Substitutions in a minibinder against an actinomycete secretory lipase

Target, secretory lipase from Actinomycetes: MSITPLEQLDAPAVVARLGEFGIDAGRVVSGVQAFRVVYRTIAPDGAPTTASSLVAVPQTAPGGRLRLVSWQHGTSVYKAGAASMSAESSDRAVAYFFAAAGDVVSAPDYLGLGVGPGTHPYDHHESAVTASVDALRVARSVPGVVDKELDPKVLITGFSQGGPVTMALGKALHDGAEPTFRVGALAPIAGPYDFSGTVAAARSGKIAHATGYLAYLTVAWNRIHHLYDDPAEAFRPPYDHSVEALFDGTHPYEEIGSTLPTTLPELFTPTFLDQLQHPTGALHEALSAADATCDWASNVPVRIYHASGDLDVPVANAEFCRRALAEHGAVADVVQLGEMEHGDSMSAALPLVMDQFAAG

Starting binder: MSEYDELLDELAEDLGVDPDNKGDVAIAAEKYLEERGITVADAAEDIKDDNPELDDFQLYFKAFAELLKEFVAEQQ

Computed backbone of the complex, before any changes:
Amino acid sequence: MSITPLEQLDAPAVVARLGEFGIDAGRVVSGVQAFRVVYRTIAPDGAPTTASSLVAVPQTAPGGRLRLVSWQHGTSVYKAGAASMSAESSDRAVAYFFAAAGDVVSAPDYLGLGVGPGTHPYDHHESAVTASVDALRVARSVPGVVDKELDPKVLITGFSQGGPVTMALGKALHDGAEPTFRVGALAPIAGPYDFSGTVAAARSGKIAHATGYLAYLTVAWNRIHHLYDDPAEAFRPPYDHSVEALFDGTHPYEEIGSTLPTTLPELFTPTFLDQLQHPTGALHEALSAADATCDWASNVPVRIYHASGDLDVPVANAEFCRRALAEHGAVADVVQLGEMEHGDSMSAALPLVMDQFAAG
Amino acid sequence: MSEYDELLDELAEDLGVDPDNKGDVAIAAEKYLEERGITVADAAEDIKDDNPELDDFQLYFKAFAELLKEFVAEQQ
Repeated sequence: MSITPLEQLDAPAVVARLGEFGIDAGRVVSGVQAFRVVYRTIAPDGAPTTASSLVAVPQTAPGGRLRLVSWQHGTSVYKAGAASMSAESSDRAVAYFFAAAGDVVSAPDYLGLGVGPGTHPYDHHESAVTASVDALRVARSVPGVVDKELDPKVLITGFSQGGPVTMALGKALHDGAEPTFRVGALAPIAGPYDFSGTVAAARSGKIAHATGYLAYLTVAWNRIHHLYDDPAEAFRPPYDHSVEALFDGTHPYEEIGSTLPTTLPELFTPTFLDQLQHPTGALHEALSAADATCDWASNVPVRIYHASGDLDVPVANAEFCRRALAEHGAVADVVQLGEMEHGDSMSAALPLVMDQFAAG
Repeated sequence: MSEYDELLDELAEDLGVDPDNKGDVAIAAEKYLEERGITVADAAEDIKDDNPELDDFQLYFKAFAELLKEFVAEQQ
């Protein structure tokens, strides 16, 4: 384990940083100190590996126990763009939003991002949870945290991909994954909880950026679940020769976007498009597992934030999650953010998430 | 530019590494400290009495920077 001091911002500098990302700065009462933690964890196959996280610490500690927030980031393709790596990261800005209000924030980069070796297991909720639990364990050792008492009730929130991970991490802590922690609050934002339904909507051309999402998913899930032996089974020329390398963590999002075609039939073989519509075998099993993140009996109320104008993740996903929780007797509600786009919904939700956390 | 970014620029220059690859210097230095069991927290405690004006972050950063400069010196 290593702990690297990244930066220290006073309260006015935090206000400026939040402003760059359109995040409300009205709750800033402290400067922040930021660290990268490199820690031991496991790969999807159980092999030993390392990951990195950002830990953000309030410069001025409140009296009593410090609260611990776990932030679950959305889709990311670029190792160097992770929260622990770049001051330009919106996920780092989110961590500062909570830290400047007095919370310790654990923001894992996930496997294969940040300084983590290898490739990112995109949308593999189990490995994202493992990396997030281990990130919480090591956050206790960071300067400004190690000499303080932490509230064991972890406050969990996340955006987009991080929505289902928020719910999966909540279940893991509820089930005793780390007995020194328990769930304090659950605040998923704009998540694809009906994962198979969202993949089907993307396949049907109903999802903005579908070629990027489905290419990344296919490459990442092949590495985990073995969807194909040869990329040409899934991808058309010339992409069958290049697509796996595009998603190795070394390419910025804009480079990937400029390389991929604009339509699914240009990218994928007809056979693989049919498999996405009618999944069987390993693909079916993986989609079924990804659909289950809200399928448990949460003992804390869940607030599910979503914008009705979200073109990347359909708003019906919020009701899917609420209904799954309700079927287990859990208390859950949907907080409608109105007619805004996917990206804007994160910053719109954050003040409401902070109000939820304060009420607990 | 953060103090960390400025430190990396200095270390990369000292090693003759292209500034675009300063992240590789950071990774190597962090790995060097971990492999040898060097804790920055212990180093910060060792210099605390000589630096009474520094807050906890500044003290930690000073100790970290000194250890990374020692790493660079051992590579030369």

All structures and effects on binding described here are computed estimates, and none has been tested experimentally.

Trial 1. Binder Phe64 packs against target Thr4 and Pro5. Is binding diminished in the Phe64→Leu variant? Prediction: Yes, greatly, and the starting design remains the running best. The variant has no reliable bound arrangement. Leucine is still hydrophobic, so the likely loss is the flat aromatic face, which stacks well against proline.

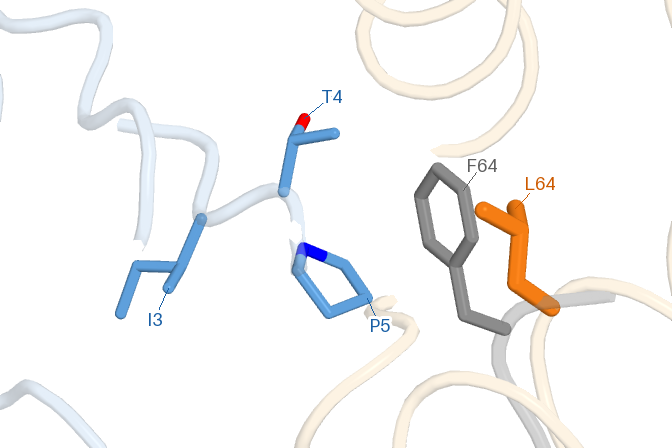
Phe64→Leu overlaid beside target Ile3, Thr4 and Pro5, with the old side chain gray, the new one orange and target residues blue. Here and below, any dashes link polar atoms that lie close in one sampled model; the text goes by what most predictions agree on, which may be fewer bonds.

Trial 2. Binder Ser2 grazes target Leu6 and Glu7, while binder Glu34 packs against target Met1 and hydrogen-bonds to its backbone. True or false: relative to the running best, Ser2→His with Glu34→His would favor binding. Prediction: False; the pair would disfavor binding and is dropped. Neither histidine keeps a steady contact, and the binder shifts. New contacts, including a salt bridge from binder Asp5 to target Arg36, apparently fail to offset lost hydrogen bonds from binder Tyr4 to target Arg36 and binder Glu30 to target Thr4.

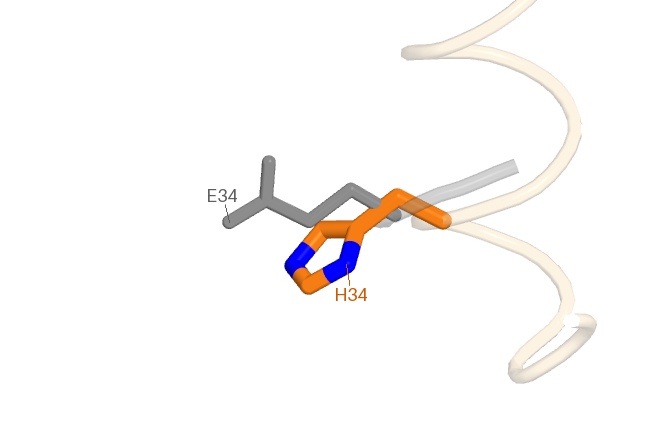
Glu34→His in overlay, with no target residue near enough to draw.

Trial 3. Binder Ser2 only brushes the target, whereas binder Tyr60 hydrogen-bonds to the target Ile3 backbone and packs against target Ile3, Pro5, Phe35 and Pro143. Are Ser2→Glu and Tyr60→Trp tolerated together without loss of affinity? Prediction: No, much affinity is lost, and both are discarded. No convincing complex emerges. Tryptophan may be too bulky, or the glutamate may repel target Glu7.

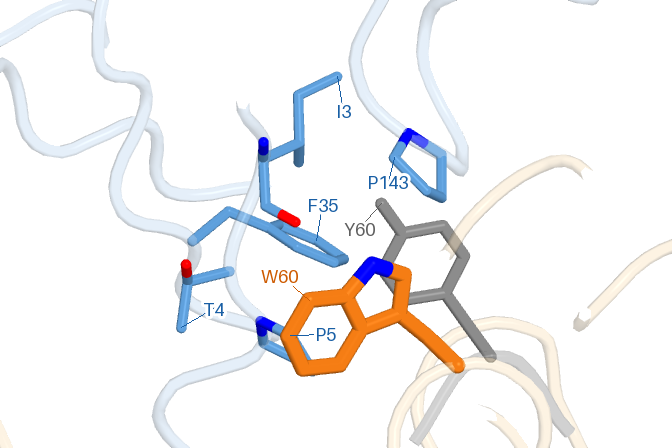
Tyr60→Trp overlaid beside target Ile3, Thr4, Pro5, Phe35 and Pro143.

Trial 4. Binder Asp18 lies in a loop with no steady target contact. Is binding diminished in the Asp18→Glu variant? Prediction: No; it is enhanced, and Glu18 joins the running best. The longer side chain also makes no lasting contact, although binder Asp55 gains a hydrogen bond to target Gln8. Any benefit is presumably indirect.

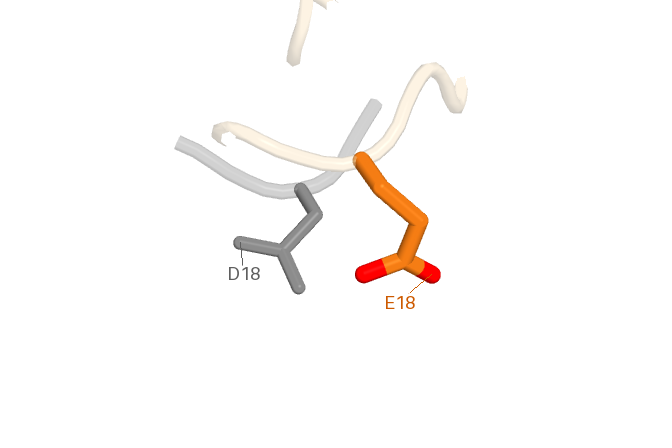
Asp18→Glu, with no target residue near enough to draw.

Trial 5. Binder Tyr4 packs against target Thr4, Leu6 and Arg36, hydrogen-bonding to the last. Binder Tyr60 bonds to the target Ile3 backbone and touches target Pro5, Phe35 and Pro143. True or false: Tyr4→Gln with Tyr60→Phe would favor binding. Prediction: False; the pair would strongly disfavor it and is not kept. Gln4 touches target Leu6 and bonds to the target Pro5 backbone, but leaves target Arg36. Phe60 packs against target Ile3, Pro5 and Pro143 without a hydrogen bond, and binder Glu34 loses its bond to target Met1. These polar losses may contribute, though neither substitution is isolated.

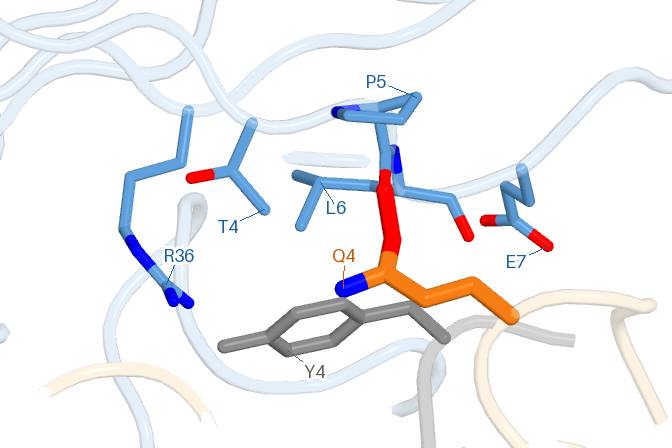
Tyr4→Gln beside target Thr4, Pro5, Leu6, Glu7 and Arg36.

Trial 6. Binder Asp55 hydrogen-bonds to target Gln8, and binder Phe64 rests on target Thr4 and Pro5. Are Asp55→Arg and Phe64→Trp tolerated together without loss of affinity? Prediction: No, affinity falls sharply, and the running best stands. The binder's placement becomes uncertain. Either the charge reversal or the larger double ring could be responsible.

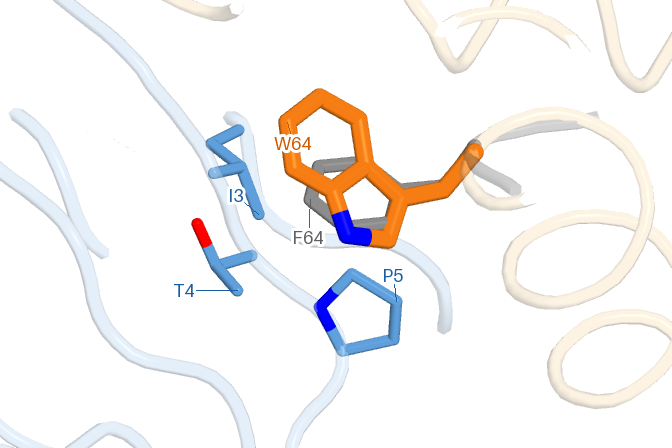
Phe64→Trp overlaid beside target Ile3, Thr4 and Pro5.

Trial 7. Binder Phe64 covers target Thr4 and Pro5. Is binding diminished in the Phe64→Ile variant? Prediction: Yes, severely, so phenylalanine stays. As with leucine, no dependable complex forms, suggesting that a branched aliphatic side chain cannot replace the ring.

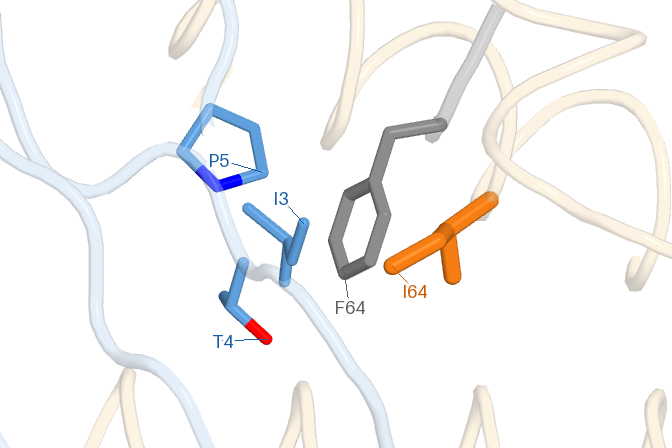
Phe64→Ile overlaid beside target Ile3, Thr4 and Pro5.

Trial 8. Binder Tyr4 packs against target Thr4, Leu6 and Arg36 and hydrogen-bonds to that arginine. Binder Glu30 touches target Ser2 and bonds to target Ser2 and Thr4. True or false: Tyr4→Arg with Glu30→Ala would favor binding. Prediction: False; the pair would heavily disfavor it and is set aside. The binder finds no well-defined position. Plausibly, the new positive charge repels target Arg36, while alanine cannot supply the glutamate's hydrogen bonds.

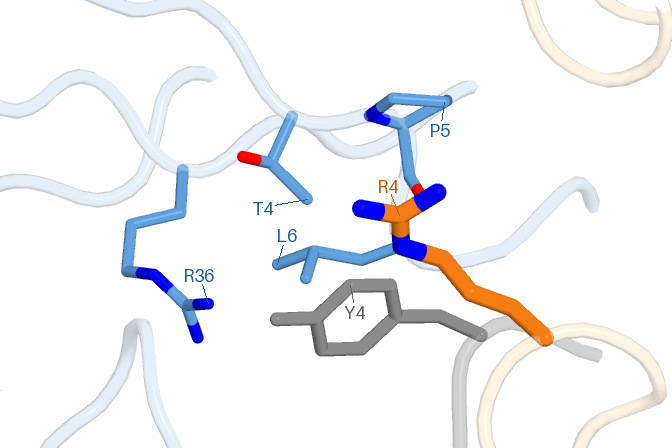
Tyr4→Arg overlaid beside target Thr4, Pro5, Leu6 and Arg36.

Trial 9. Binder Phe57 packs against target Pro5, Glu7, Gln8, Gln33 and Phe35, and binder Phe61 also meets target Pro5. Are Phe57→Ile and Phe61→Leu tolerated together without loss of affinity? Prediction: No, the loss is large, and both rings stay. No credible complex remains. Smaller side chains probably cover target Pro5 poorly, though the share of each is unknown.

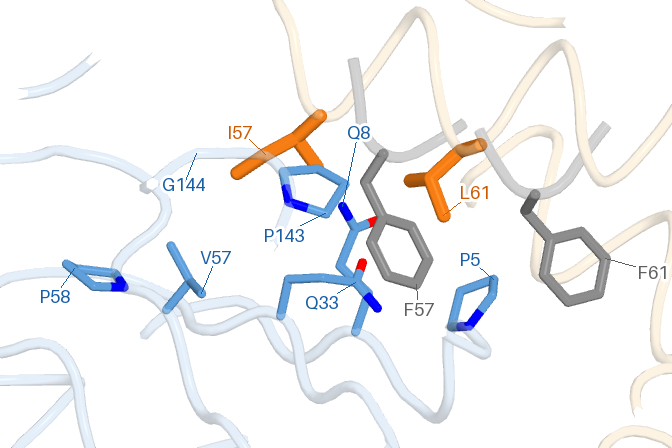
Phe57→Ile and Phe61→Leu near target Pro5, Gln8, Gln33 and Pro143.

Trial 10. Binder Phe64 lies against target Thr4 and Pro5. Is binding diminished in the Phe64→Tyr variant? Prediction: No; it is enhanced, and Tyr64 is carried forward. Tyrosine packs against the same residues, while binder Asp55 loses its bond to target Gln8. Keeping a single flat ring likely preserves the fit that leucine, isoleucine and perhaps tryptophan spoil, but the contacts do not explain the gain.

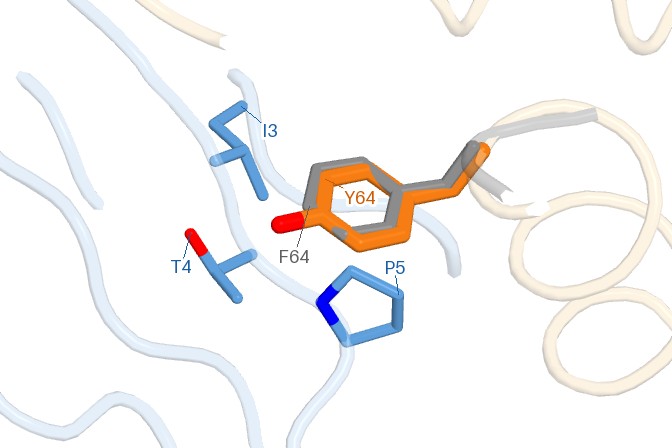
Phe64→Tyr beside target Ile3, Thr4 and Pro5.

Trial 11. Binder Glu30 touches target Ser2 and hydrogen-bonds to target Thr4, while binder Phe57 spans target Pro5, Glu7, Gln8, Gln33 and Phe35. True or false: Glu30→Leu with Phe57→Lys would favor binding. Prediction: False; the pair would greatly disfavor it and is rejected. The model cannot place the binder reliably. Losing the hydrogen bond, putting a charge where a ring packed, or both could account for this.

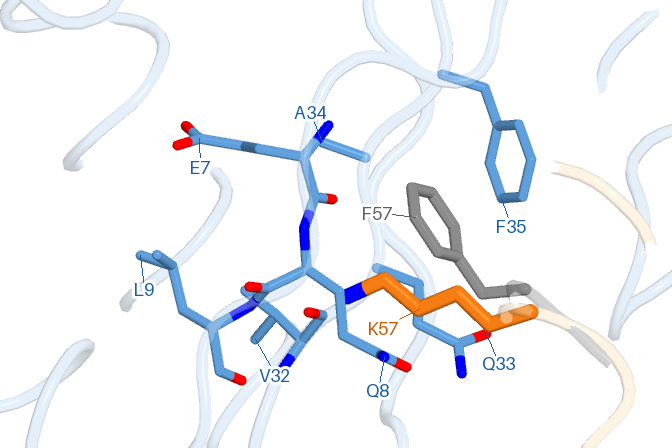
Phe57→Lys overlaid near target Glu7, Gln8, Gln33 and Phe35.

Trial 12. Binder Phe57 sits among target Pro5, Glu7, Gln8, Gln33 and Phe35. Is Phe57→Leu tolerated without loss of affinity? Prediction: No, affinity drops steeply, and Phe57 stays. This substitution alone leaves the bound arrangement unresolved, suggesting that the site needs the ring's breadth as well as its hydrophobicity.

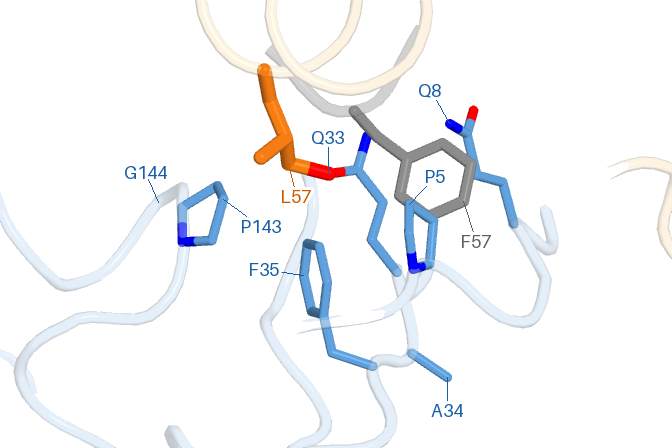
Phe57→Leu near target Pro5, Gln8, Gln33 and Phe35.

Trial 13. Binder Tyr4 packs against target Thr4 and Leu6 and hydrogen-bonds to target Arg36. Binder Tyr60 bonds to the target Ile3 backbone and touches target Ile3, Pro5 and Pro143. Is binding diminished in the variant combining Tyr4→Glu and Tyr60→Leu? Prediction: No; it is enhanced, and both enter the running best. The binder shifts. Glu4 forms a salt bridge with target Arg36, packs against target Leu6 and makes a backbone-to-backbone hydrogen bond with it. Leu60 still meets target Pro5 and Pro143. Binder Glu30 also pairs with target Arg36, binder Glu3 bonds to the target Gln8 backbone, and binder Ile27 reaches target Val115. Charge pairing plausibly helps, but the smaller residue at 60 may also allow the new fit.

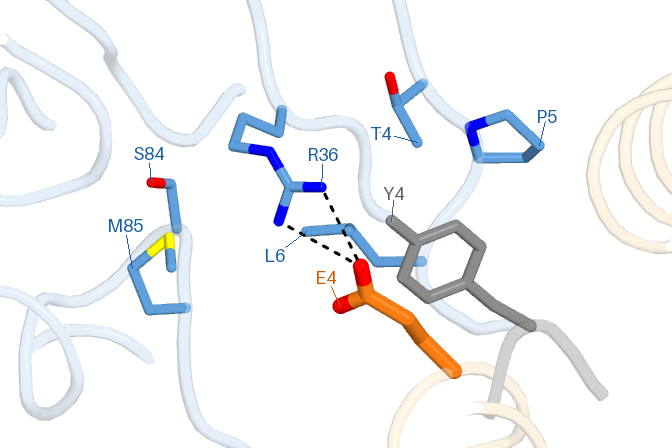
Tyr4→Glu near target Thr4, Pro5, Leu6 and Arg36.

Trial 14. Binder Phe57 still contacts target Pro5, Glu7, Gln8, Gln33 and Phe35. True or false: Phe57→Asn would favor binding. Prediction: False; it would strongly disfavor binding and is dropped. Asn57 hydrogen-bonds to target Gln33 and touches target Gln33 and Phe35, but abandons the rest. Bonds from binder Glu3 to target Gln8 and binder Glu30 to target Ser2 also vanish. A new hydrogen bond seems poor compensation for broad packing.

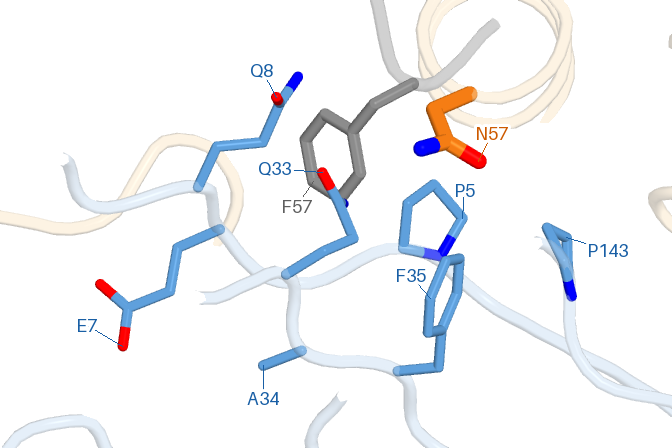
Phe57→Asn near target Pro5, Glu7, Gln8, Gln33 and Phe35.

Trial 15. Binder Ser2 packs against target Glu7, and binder Leu60 against target Pro5 and Pro143. Are Ser2→Tyr and Leu60→Ala tolerated together without loss of affinity? Prediction: Yes, and affinity even improves, so both are kept. Tyr2 makes a backbone-to-backbone hydrogen bond with target Gln8, and Ala60 touches only target Pro5. Binder Asp5 gains contact with target Ala87, while binder Glu3 loses its bond to target Gln8 and sits near the like-charged target Glu7. The backbone pairing may help, though it needs no tyrosine ring, and neither substitution can be credited alone.

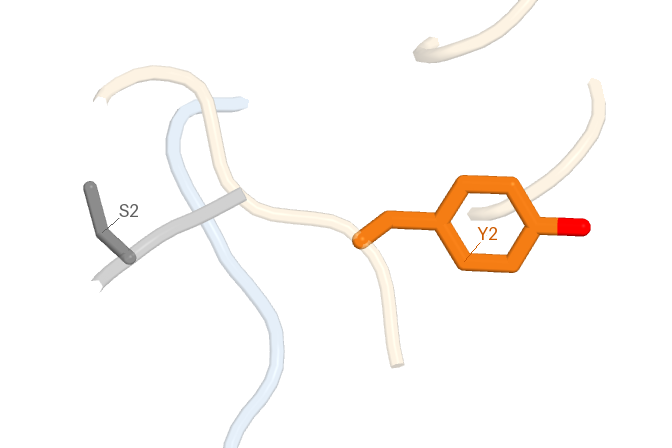
Ser2→Tyr in overlay, with no target residue near enough to draw.

Trial 16. Binder Asp5 packs against target Ala87. Is binding diminished in the Asp5→Met variant? Prediction: Yes, greatly, and Asp5 stays. Methionine only skims target Met85, Ser86 and Ala87. A short acidic residue may better stabilize the start of the binder's first helix, but the contacts alone do not explain so large a loss.

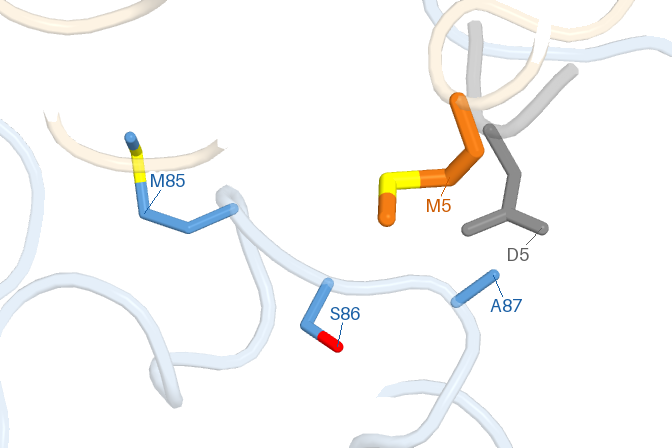
Asp5→Met beside target Met85, Ser86 and Ala87.

Trial 17. Binder Glu4 packs against target Leu6, bonds to its backbone and forms a salt bridge with target Arg36. Binder Asp24 has no steady target contact. True or false: Glu4→Tyr with Asp24→Ala would favor binding. Prediction: False; the pair would strongly disfavor it and is discarded. Tyr4 keeps the target Leu6 contacts but trades the salt bridge for a hydrogen bond, and Ala24 makes no lasting contact. Binder Asp5 leaves target Ala87, and binder Tyr64 loses a hydrogen bond it had acquired to target Arg36. Weaker engagement of that arginine is a likely cause, though Ala24 could act indirectly.

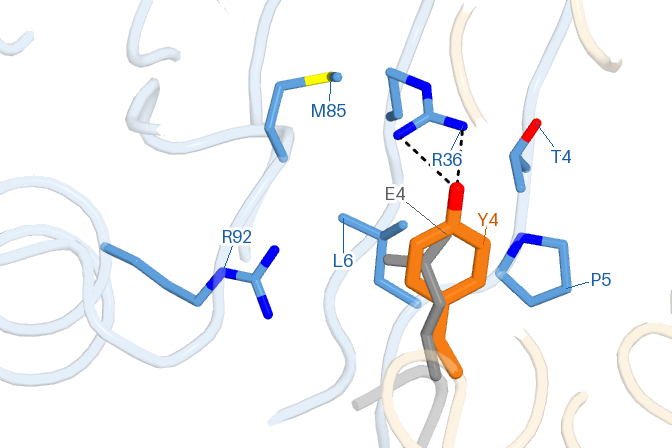
Glu4→Tyr near target Thr4, Pro5, Leu6 and Arg36.

The best design overall comes from trial 15 and carries Ser2→Tyr, Tyr4→Glu, Asp18→Glu, Tyr60→Ala and Phe64→Tyr. It is predicted to bind far better than the start, with a confidently modeled interface.

Final binder: MYEEDELLDELAEDLGVEPDNKGDVAIAAEKYLEERGITVADAAEDIKDDNPELDDFQLAFKAYAELLKEFVAEQQ

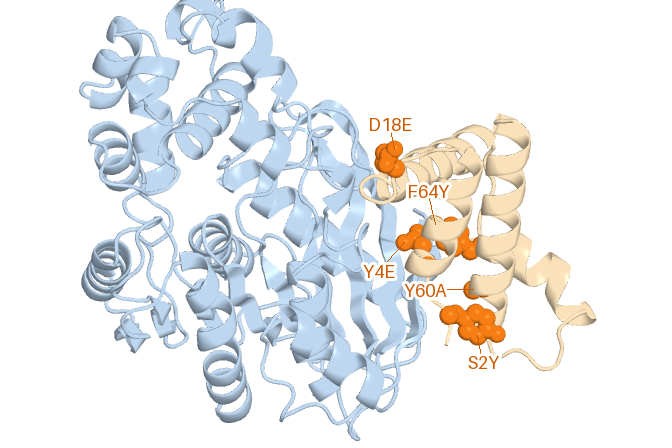
The final complex, with the target pale blue, the binder pale orange and side chains that differ from the start as orange spheres.

The predictions favor a binder that surrounds target Pro5, here with Val40, Phe57, Ala60, Phe61 and Tyr64. Position 57 is best served by phenylalanine, and 64 by tyrosine, followed by phenylalanine. Phe61 is worth keeping, though it was never changed alone. Position 60 can be small, on evidence from paired substitutions.

They also favor acidic residues at binder positions 4 and 30 facing target Arg36, backbone pairing from binder positions 2 and 4 to target Gln8 and Leu6, and aspartate at binder position 5. They disfavor aliphatic replacements at 57 or 64, a small polar residue at 57 and methionine at 5. Less certainly, they argue against tryptophan at 60 or 64 and positive charge facing target Arg36.